# A nanobody against a DUF1798 protein

The target was a DUF1798 domain-containing protein from Aeribacillus: MDEEQVRKITEQLLQVIQKSAQRFERTKKEGLEYDFFAEIKPSVDKILPILDEWEIVAKKWINKYHPRYLHSQQIDTAKEHIENIVIQSFFQDTSKVRFKNIKESAEYTLRSMIREMEKK

The starting binder was this nanobody: QLQLVESGGGLVQPGGSLRLSCAASGFTFSKDSMAWVRQPHGKGLEYIAQITGNLGKQYYSDSVKGRFTISRDNAKNTLYLQMNSLKPEDTAMYYCAKSPPSYRNPNAYKGQGTQVTVSS

The predicted pose of the binder on its target:
Amino acid sequence: MDEEQVRKITEQLLQVIQKSAQRFERTKKEGLEYDFFAEIKPSVDKILPILDEWEIVAKKWINKYHPRYLHSQQIDTAKEHIENIVIQSFFQDTSKVRFKNIKESAEYTLRSMIREMEKK
Amino acid sequence: QLQLVESGGGLVQPGGSLRLSCAASGFTFSKDSMAWVRQPHGKGLEYIAQITGNLGKQYYSDSVKGRFTISRDNAKNTLYLQMNSLKPEDTAMYYCAKSPPSYRNPNAYKGQGTQVTVSS
């Protein structure tokens, strides 16, 4: 039951990253500047509690099963990166290289979580 | 090194006005989106005004719309907040920020802030 919850939230976060990447491409291509209060803040407010829940349940799973290739520090890093991915996707001046790097790092950690849970 | 120094706070009566300044250094000020955020004592952070980088559009929270005006002087690397019709509810520590960060990331607030107190 705890594993199903962790897997479900982890997959939800992968979808959040994908949606943010699509937004970033449009932001860059069209030169969009968003209303912080109508667009940016609601998106951030929606994701923060999901990230908080994910951190708790993912770390509990890691502490219980001690997976060989996934550590609690990676959860901390991915949480920070996903928050930044959502926020920075709204800004034209965000570096494409930096955005790609934090996106790939966060995705690697999320997919590693799924892979480790499948091995048990 | 990026520095943001807020000034212009003080004690003012309800209905009064104040003008806050934020001196910026260590980055290319003219291209960055800038914001004002405030924190009432013992409460969370509230974003109140944004000015976008390229288009210079101004956005406000509902709590300050019509009373506060954000502006920038790129020649002086200075961000401003003109606060009119001040209310006791506006009492808070005020910070400027470069590109709105996550609500949880303390690095988004780059100065000591400036205290505004609205009291009879």
């Amino acid at each position: 039951m705890d594993e199903e919850q962790v897997r479900k939230i982890t997959e939800q976060l992968l979808q959040v990253i994908q949606k943010s990447a699509q937004r970033f491409e449009r932001t860059k291509k069209e030169g969009l500047e968003y209303d912080f209060f109508a667009e940016i803040k609601p998106s951030v407010d929606k994701i923060l509690p999901i990230l908080d829940e994910w951190e708790i349940v993912a770390k509990k799973w890691i502490n219980k099963y001690h997976p060989r290739y996934l550590h609690s520090q990676q959860i901390d890093t991915a949480k920070e990166h996903i928050e930044n991915i959502v926020i920075q996707s709204f800004f034209q001046d965000t570096s494409k290289v930096r955005f790609k790097n934090i996106k790939e790092s966060a995705e690697y950690t999320l997919r590693s979580m799924i892979r480790e849970m499948e091995k048990k | 090194q990026l520095q943001l120094v807020e000034s212009g706070g003080g004690l003012v009566q309800p209905g009064g006005s104040l003008r806050l300044s934020c001196a910026a250094s260590g980055f290319t000020f003219s291209k960055d989106s800038m914001a004002w955020v405030r924190q009432p004592h013992g409460k969370g952070l509230e974003y109140i005004a944004q000015i976008t980088g390229n288009l210079g559009k101004q956005y406000y929270s509902d709590s300050v719309k019509g009373r506060f005006t954000i502006s920038r002087d790129n020649a002086k690397n200075t961000l401003y907040l003109q606060m009119n019709s001040l209310k006791p509810e506006d009492t808070a520590m005020y910070y400027c920020a470069k590109s709105p960060p996550s609500y949880r990331n303390p690095n988004a607030y780059k100065g000591q802030g400036t205290q505004v107190t609205v009291s009879s």

The site combined a hydrophobic surface (target Phe36, Phe37, Val44 and Phe91) with acidic residues, including target Glu33 and Asp93 in loops and Asp52 and Glu83 in helices. Numbering is sequential along each chain and follows no antibody scheme.

All structures and outcomes were computed rather than measured, so each binding change reflects a computational prediction of the interface. Each candidate was made from, and compared with, the best design so far, called the template.

## Around target Glu33 and Phe91

The first candidate combined Ser33Gln, Asn54Ser, Leu55Gly and Gln58Lys, and was expected to be a weaker binder. In the template, binder Ser33 rested against target Phe91, while binder Asn54 and Leu55 made backbone hydrogen bonds to target Glu33. The candidate could not be placed reliably, so its contacts were unknown and no single edit could be blamed.

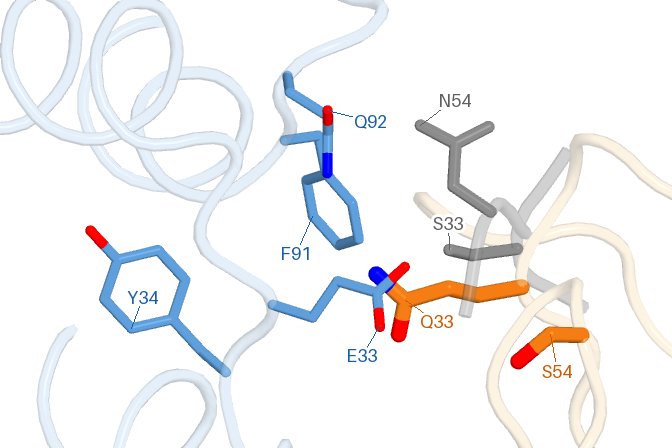
Ser33Gln and Asn54Ser, with old side chains gray, new ones orange, and target Glu33, Tyr34, Phe91 and Gln92 blue. Throughout, dashed lines are the polar contacts of just the one model drawn; some don't hold up in repeat predictions, and the text doesn't count them.

With Ser33Leu alone, the modelled interaction became much weaker. No dependable binding pose emerged, perhaps because the space beside target Phe91 admitted serine but nothing as large as leucine or glutamine.

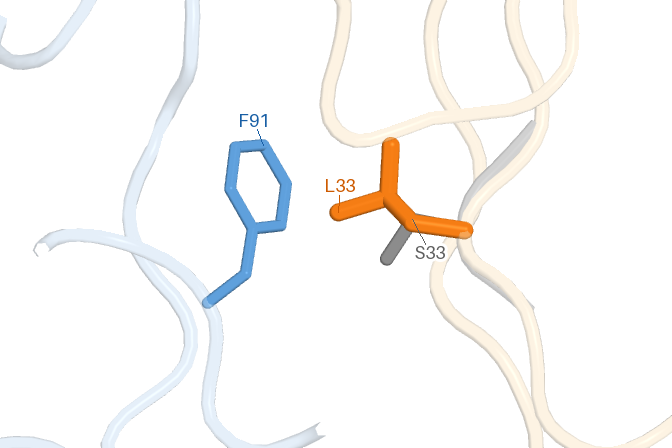
Ser33Leu, overlaid on the template's pose beside target Phe91.

Gln50Ile, Gly53Asn, Leu55His and Ser102Val together were expected to give a much weaker binder. Binder Gln50 had touched target Phe36 and hydrogen-bonded to its backbone, a bond that isoleucine's side chain cannot make. With four edits and an uncertain pose, that was just one possible cause.

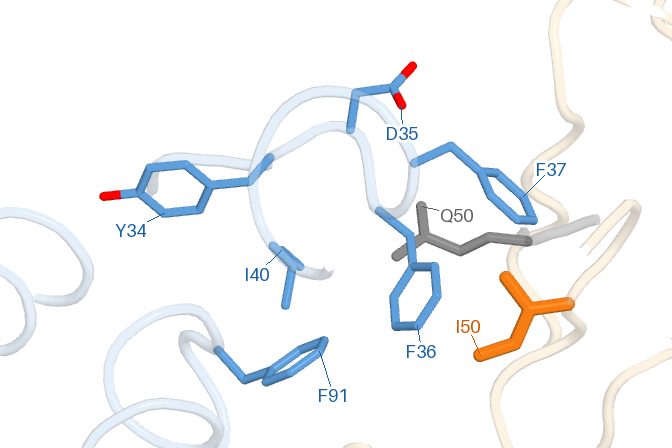
Gln50Ile among target Tyr34, Phe36, Phe37 and Phe91.

Pro100Gly strengthened the modelled interaction. Proline had lain against target Phe91, whereas glycine merely grazed it and target Ile87 and Gln88. However, target Asp93 gained a contact with binder Asp32 and a hydrogen bond from binder Ser99. Removing the rigid ring may have let the binder's long third loop settle more comfortably. This candidate became the template.

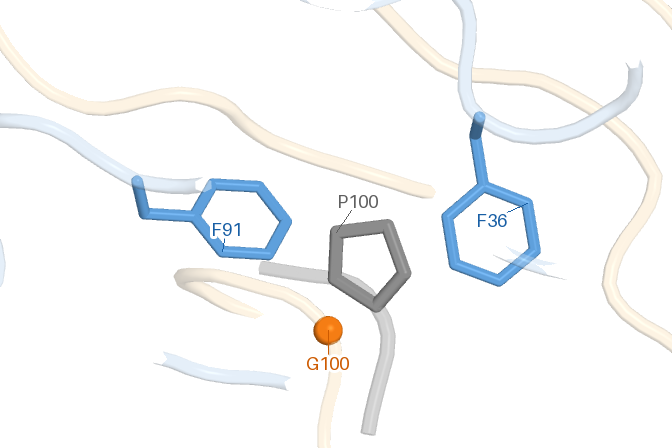
Pro100Gly beside target Phe36 and Phe91.

The next candidate carried Gly53Tyr, Leu55Arg, Tyr59Ile and Ser99Arg, and was expected to bind much more weakly. Binder Tyr59 had covered target Asp35 and Phe37, and binder Ser99 had bonded to target Asp93. Lost aromatic packing or added bulk could have been responsible, but the pose was too uncertain to tell.

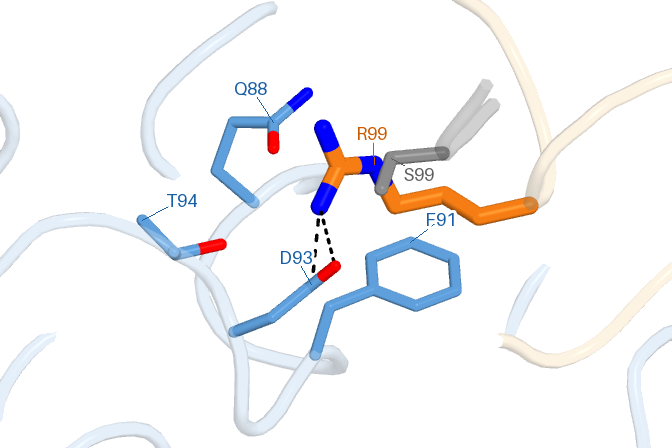
Ser99Arg near target Gln88, Phe91, Asp93 and Thr94.

Gln50Ile by itself greatly weakened the modelled interaction and left no trustworthy pose. In this template, the glutamine hydrogen-bonded to the backbones of target Tyr34 and Phe36. A branched hydrocarbon probably suited those polar groups poorly, despite the aromatic rings nearby.

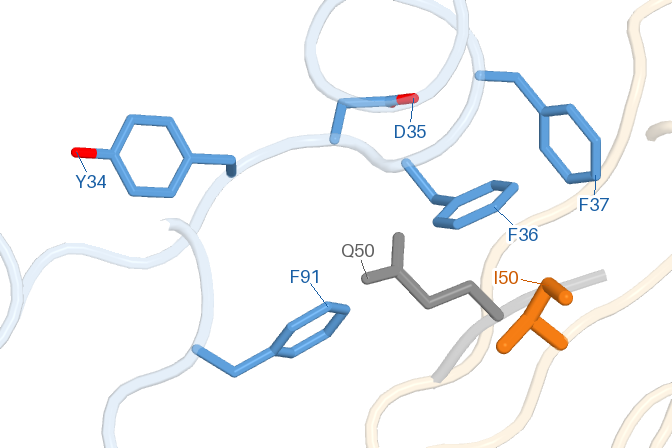
Gln50Ile near target Tyr34, Asp35, Phe36, Phe37 and Phe91.

Thr52Arg was expected to make a much weaker binder. Threonine had both touched and hydrogen-bonded to target Glu33, and the candidate had no reliable placement. Although arginine offered a complementary charge, it may have been too long for a partner already within threonine's reach.

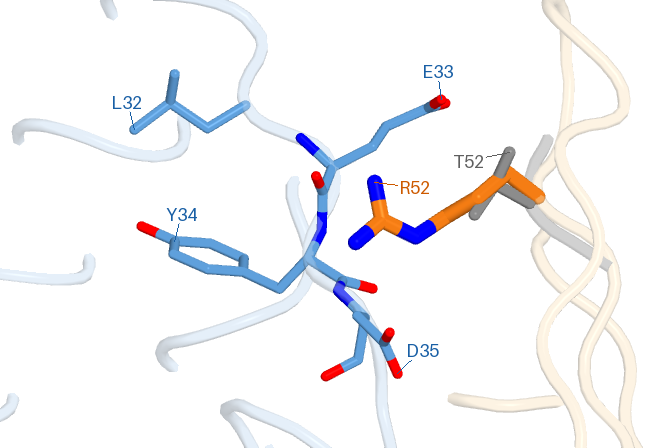
Thr52Arg, overlaid on the template's pose near target Glu33, Tyr34 and Asp35.

Combining Ser33Val, Thr52Arg, Gly53Lys and Arg104Lys made the modelled interaction far weaker. Binder Arg104 had formed salt bridges with target Asp52 and Glu83, which lysine's smaller charged group might span less well. The new pose was unresolved, however, and Thr52Arg had already been damaging alone.

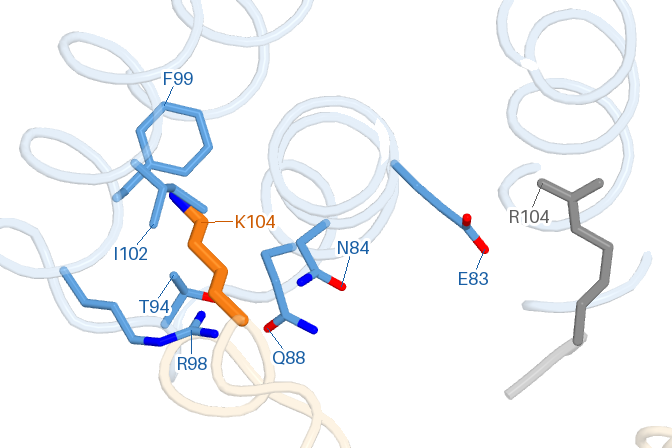
Arg104Lys, overlaid on the template's pose with target Glu83, Asn84 and Gln88.

With Asp32Ser, Asn54Lys, Leu55Lys and Pro106Leu, the candidate was expected to be a much stronger binder. Serine removed a negative charge close to target Asp93, plausibly easing repulsion. Binder Lys55 lay against target Glu33 and binder Lys54 brushed it, bringing positive charge near the acid without forming salt bridges. Binder position 106 made no lasting contact before or after.

The hydrogen bonds from binder positions 54, 55 and 99 disappeared, while new backbone bonds joined binder Pro101 to target Gln88 and binder Arg104 to target Glu83. The gain could not be assigned to one edit, and all four entered the template alongside Pro100Gly.

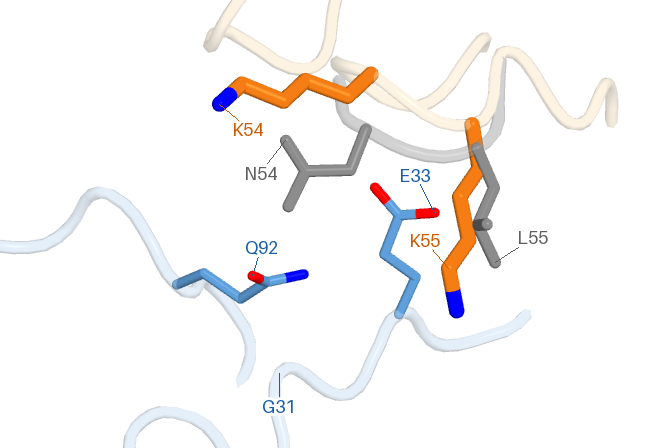
Asn54Lys and Leu55Lys beside target Gly31, Glu33 and Gln92.

## The target's helices and neighbouring aromatic patch

Ser99Ile weakened the modelled interaction. Both side chains touched target Phe91, but binder Ser33 lost its contact with that ring and binder Thr52 lost its hydrogen bond to target Glu33. The larger residue may have shifted the binder, at a cost that new contacts from binder Lys54 and Pro101 did not repay.

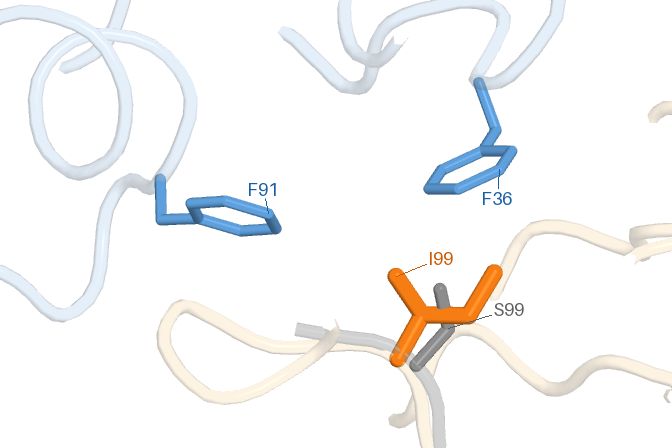
Ser99Ile near target Phe36 and Phe91, with the template overlaid on the new pose.

A candidate bearing Gln50Tyr, Tyr59Val, Tyr103Thr and Arg104Lys was expected to bind far more weakly. Binder Tyr103 had nestled among target Lys41, Val44, Leu48, Glu83 and Ile87 and hydrogen-bonded to target Asp45. Threonine was probably too short to do the same, though the accompanying edits and doubtful pose left the cause open.

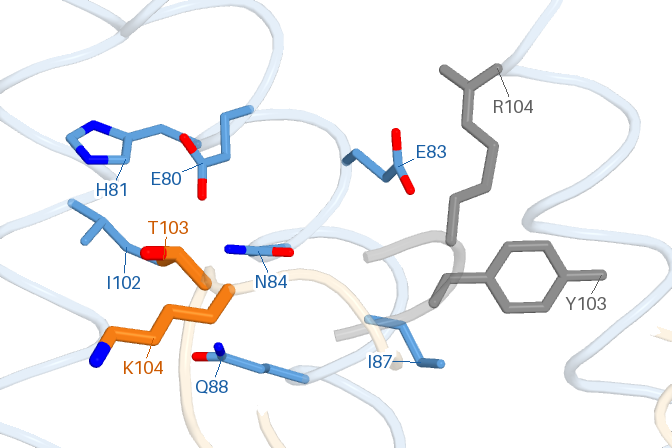
Tyr103Thr and Arg104Lys, overlaid on the template's pose near target Glu80, Glu83, Asn84 and Ile87.

After Ser102Gln, the modelled interaction was much weaker. Serine had hydrogen-bonded to target Asn84, whereas glutamine found no consistent partner, and the bond from binder Pro101 to target Gln88 also vanished. Polarity alone seemed insufficient here: the side chain apparently needed to be short.

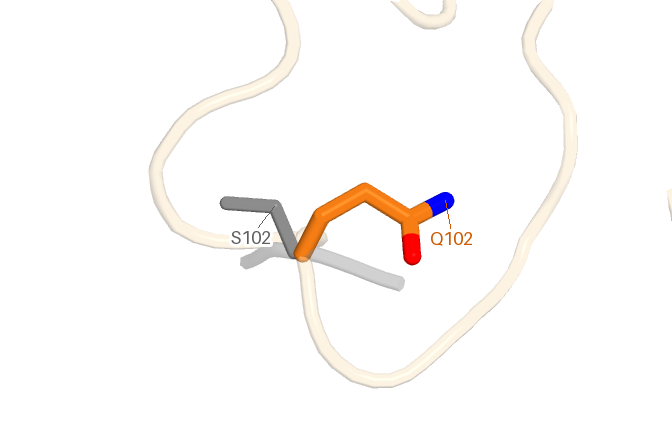
Ser102Gln, with the template overlaid on the new pose and no target residue near enough to draw.

Thr52Arg, Gly100Gln, Pro101Tyr and Asn105His were together expected to yield a much weaker binder. Binder Arg52 formed a salt bridge with target Glu33, binder Gln100 touched target Phe91, and binder His105 hydrogen-bonded to target Glu83. Yet the backbone bond to target Gln88 was gone, and binder Tyr103 lost its links to target Asp45 and Ile87. The new contacts apparently could not replace the loop's earlier fit.

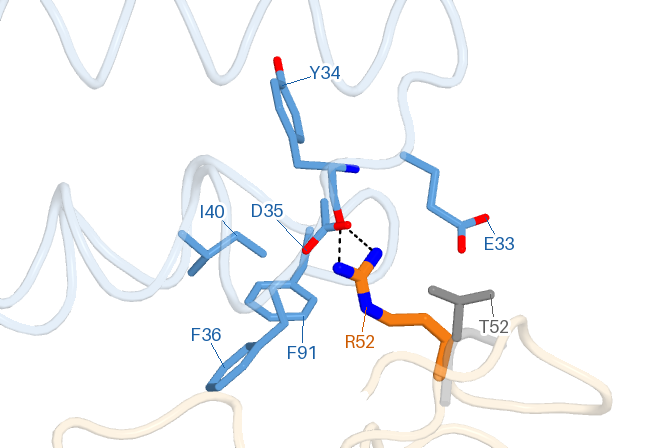
Thr52Arg among target Glu33, Tyr34, Phe36 and Phe91.

Gln50Phe made the modelled interaction far weaker. Phenylalanine kept the contact with target Phe36 and added one with target Phe91, and the template's glutamine no longer showed a hydrogen bond to lose. The contacts did not explain this result.

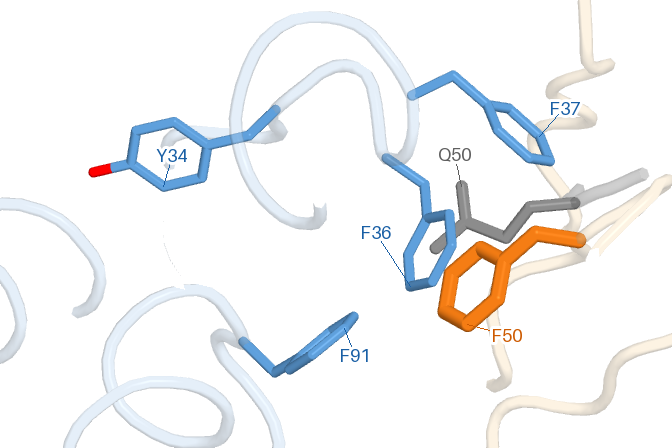
Gln50Phe among target Tyr34, Phe36, Phe37 and Phe91.

The candidate with Lys31Ser, Gln58Lys, Pro101Gly and Tyr103Leu was expected to be a weaker binder. Binder positions 31 and 58 had little or no contact either way. Binder Gly101 lacked proline's backbone bond to target Gln88, and binder Leu103 retained none of tyrosine's contacts. New hydrogen bonds, from binder Ser102 to target Glu83 and binder Tyr109 to target Gln88, may have softened the loss.

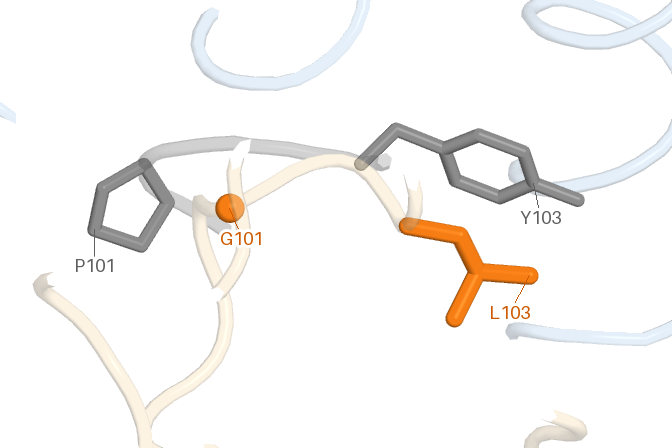
Tyr103Leu and Pro101Gly, with the template overlaid on the new pose and no target residue within drawing range.

With Gln50Met, Lys55Asn, Pro101Gln and Tyr103Asp, the modelled interaction grew much weaker. Binder Met50 still touched target Phe36, and binder Asn55 gained hydrogen bonds to target Glu33, but binder Gln101 lacked the bond to target Gln88. Binder Asp103 only skimmed target Glu83. Trading a broad ring for a negative charge among the target's acids probably contributed.

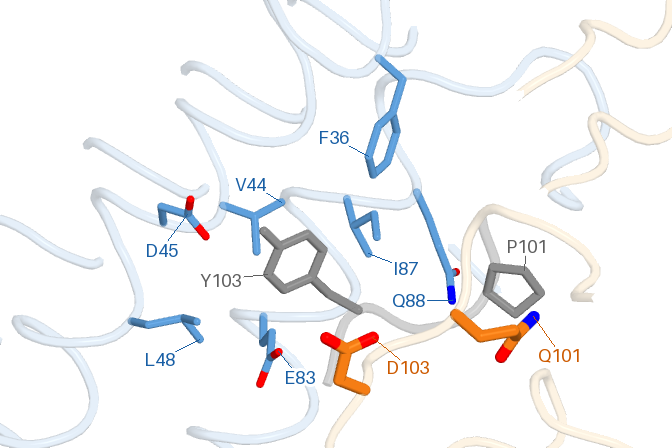
Tyr103Asp and Pro101Gln near target Val44, Asp45, Leu48, Glu83, Ile87 and Gln88.

## The whole interface

The best design carried Asp32Ser, Asn54Lys, Leu55Lys, Pro100Gly and Pro106Leu, and was expected to be a much stronger binder than the starting nanobody.

Its sequence was: QLQLVESGGGLVQPGGSLRLSCAASGFTFSKSSMAWVRQPHGKGLEYIAQITGKKGKQYYSDSVKGRFTISRDNAKNTLYLQMNSLKPEDTAMYYCAKSGPSYRNLNAYKGQGTQVTVSS

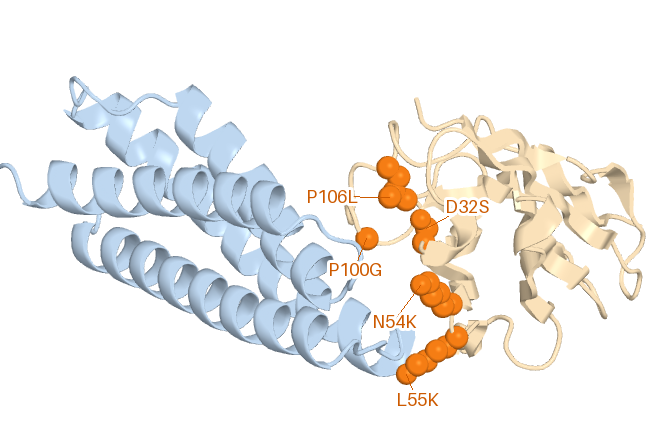
The final complex, with the target pale blue, the binder pale orange, and side chains that differ from the start as orange spheres.

Against the target's helices, the predictions favored a broad, hydrogen-bonding ring at binder Tyr103 and a long cation at binder Arg104, bridging target Asp52 and Glu83, although neither was edited alone. Around these, they favored small binder residues at Ser99, Gly100 and Ser102, with Pro101 retained for its backbone bond.

On the target's aromatic patch, the preferred binder kept rings at Tyr47 and Tyr59, a small Ser33 and the slender, polar Gln50. It also offered a short hydrogen-bonding Thr52 to target Glu33. Lysines at binder positions 54 and 55 and a neutral residue at 32 were favored as part of a group of edits.

The predictions argued against enlarging binder positions 33, 52, 99 or 102, putting a hydrophobic residue at 50, or giving up the third loop's fit for additional contacts elsewhere.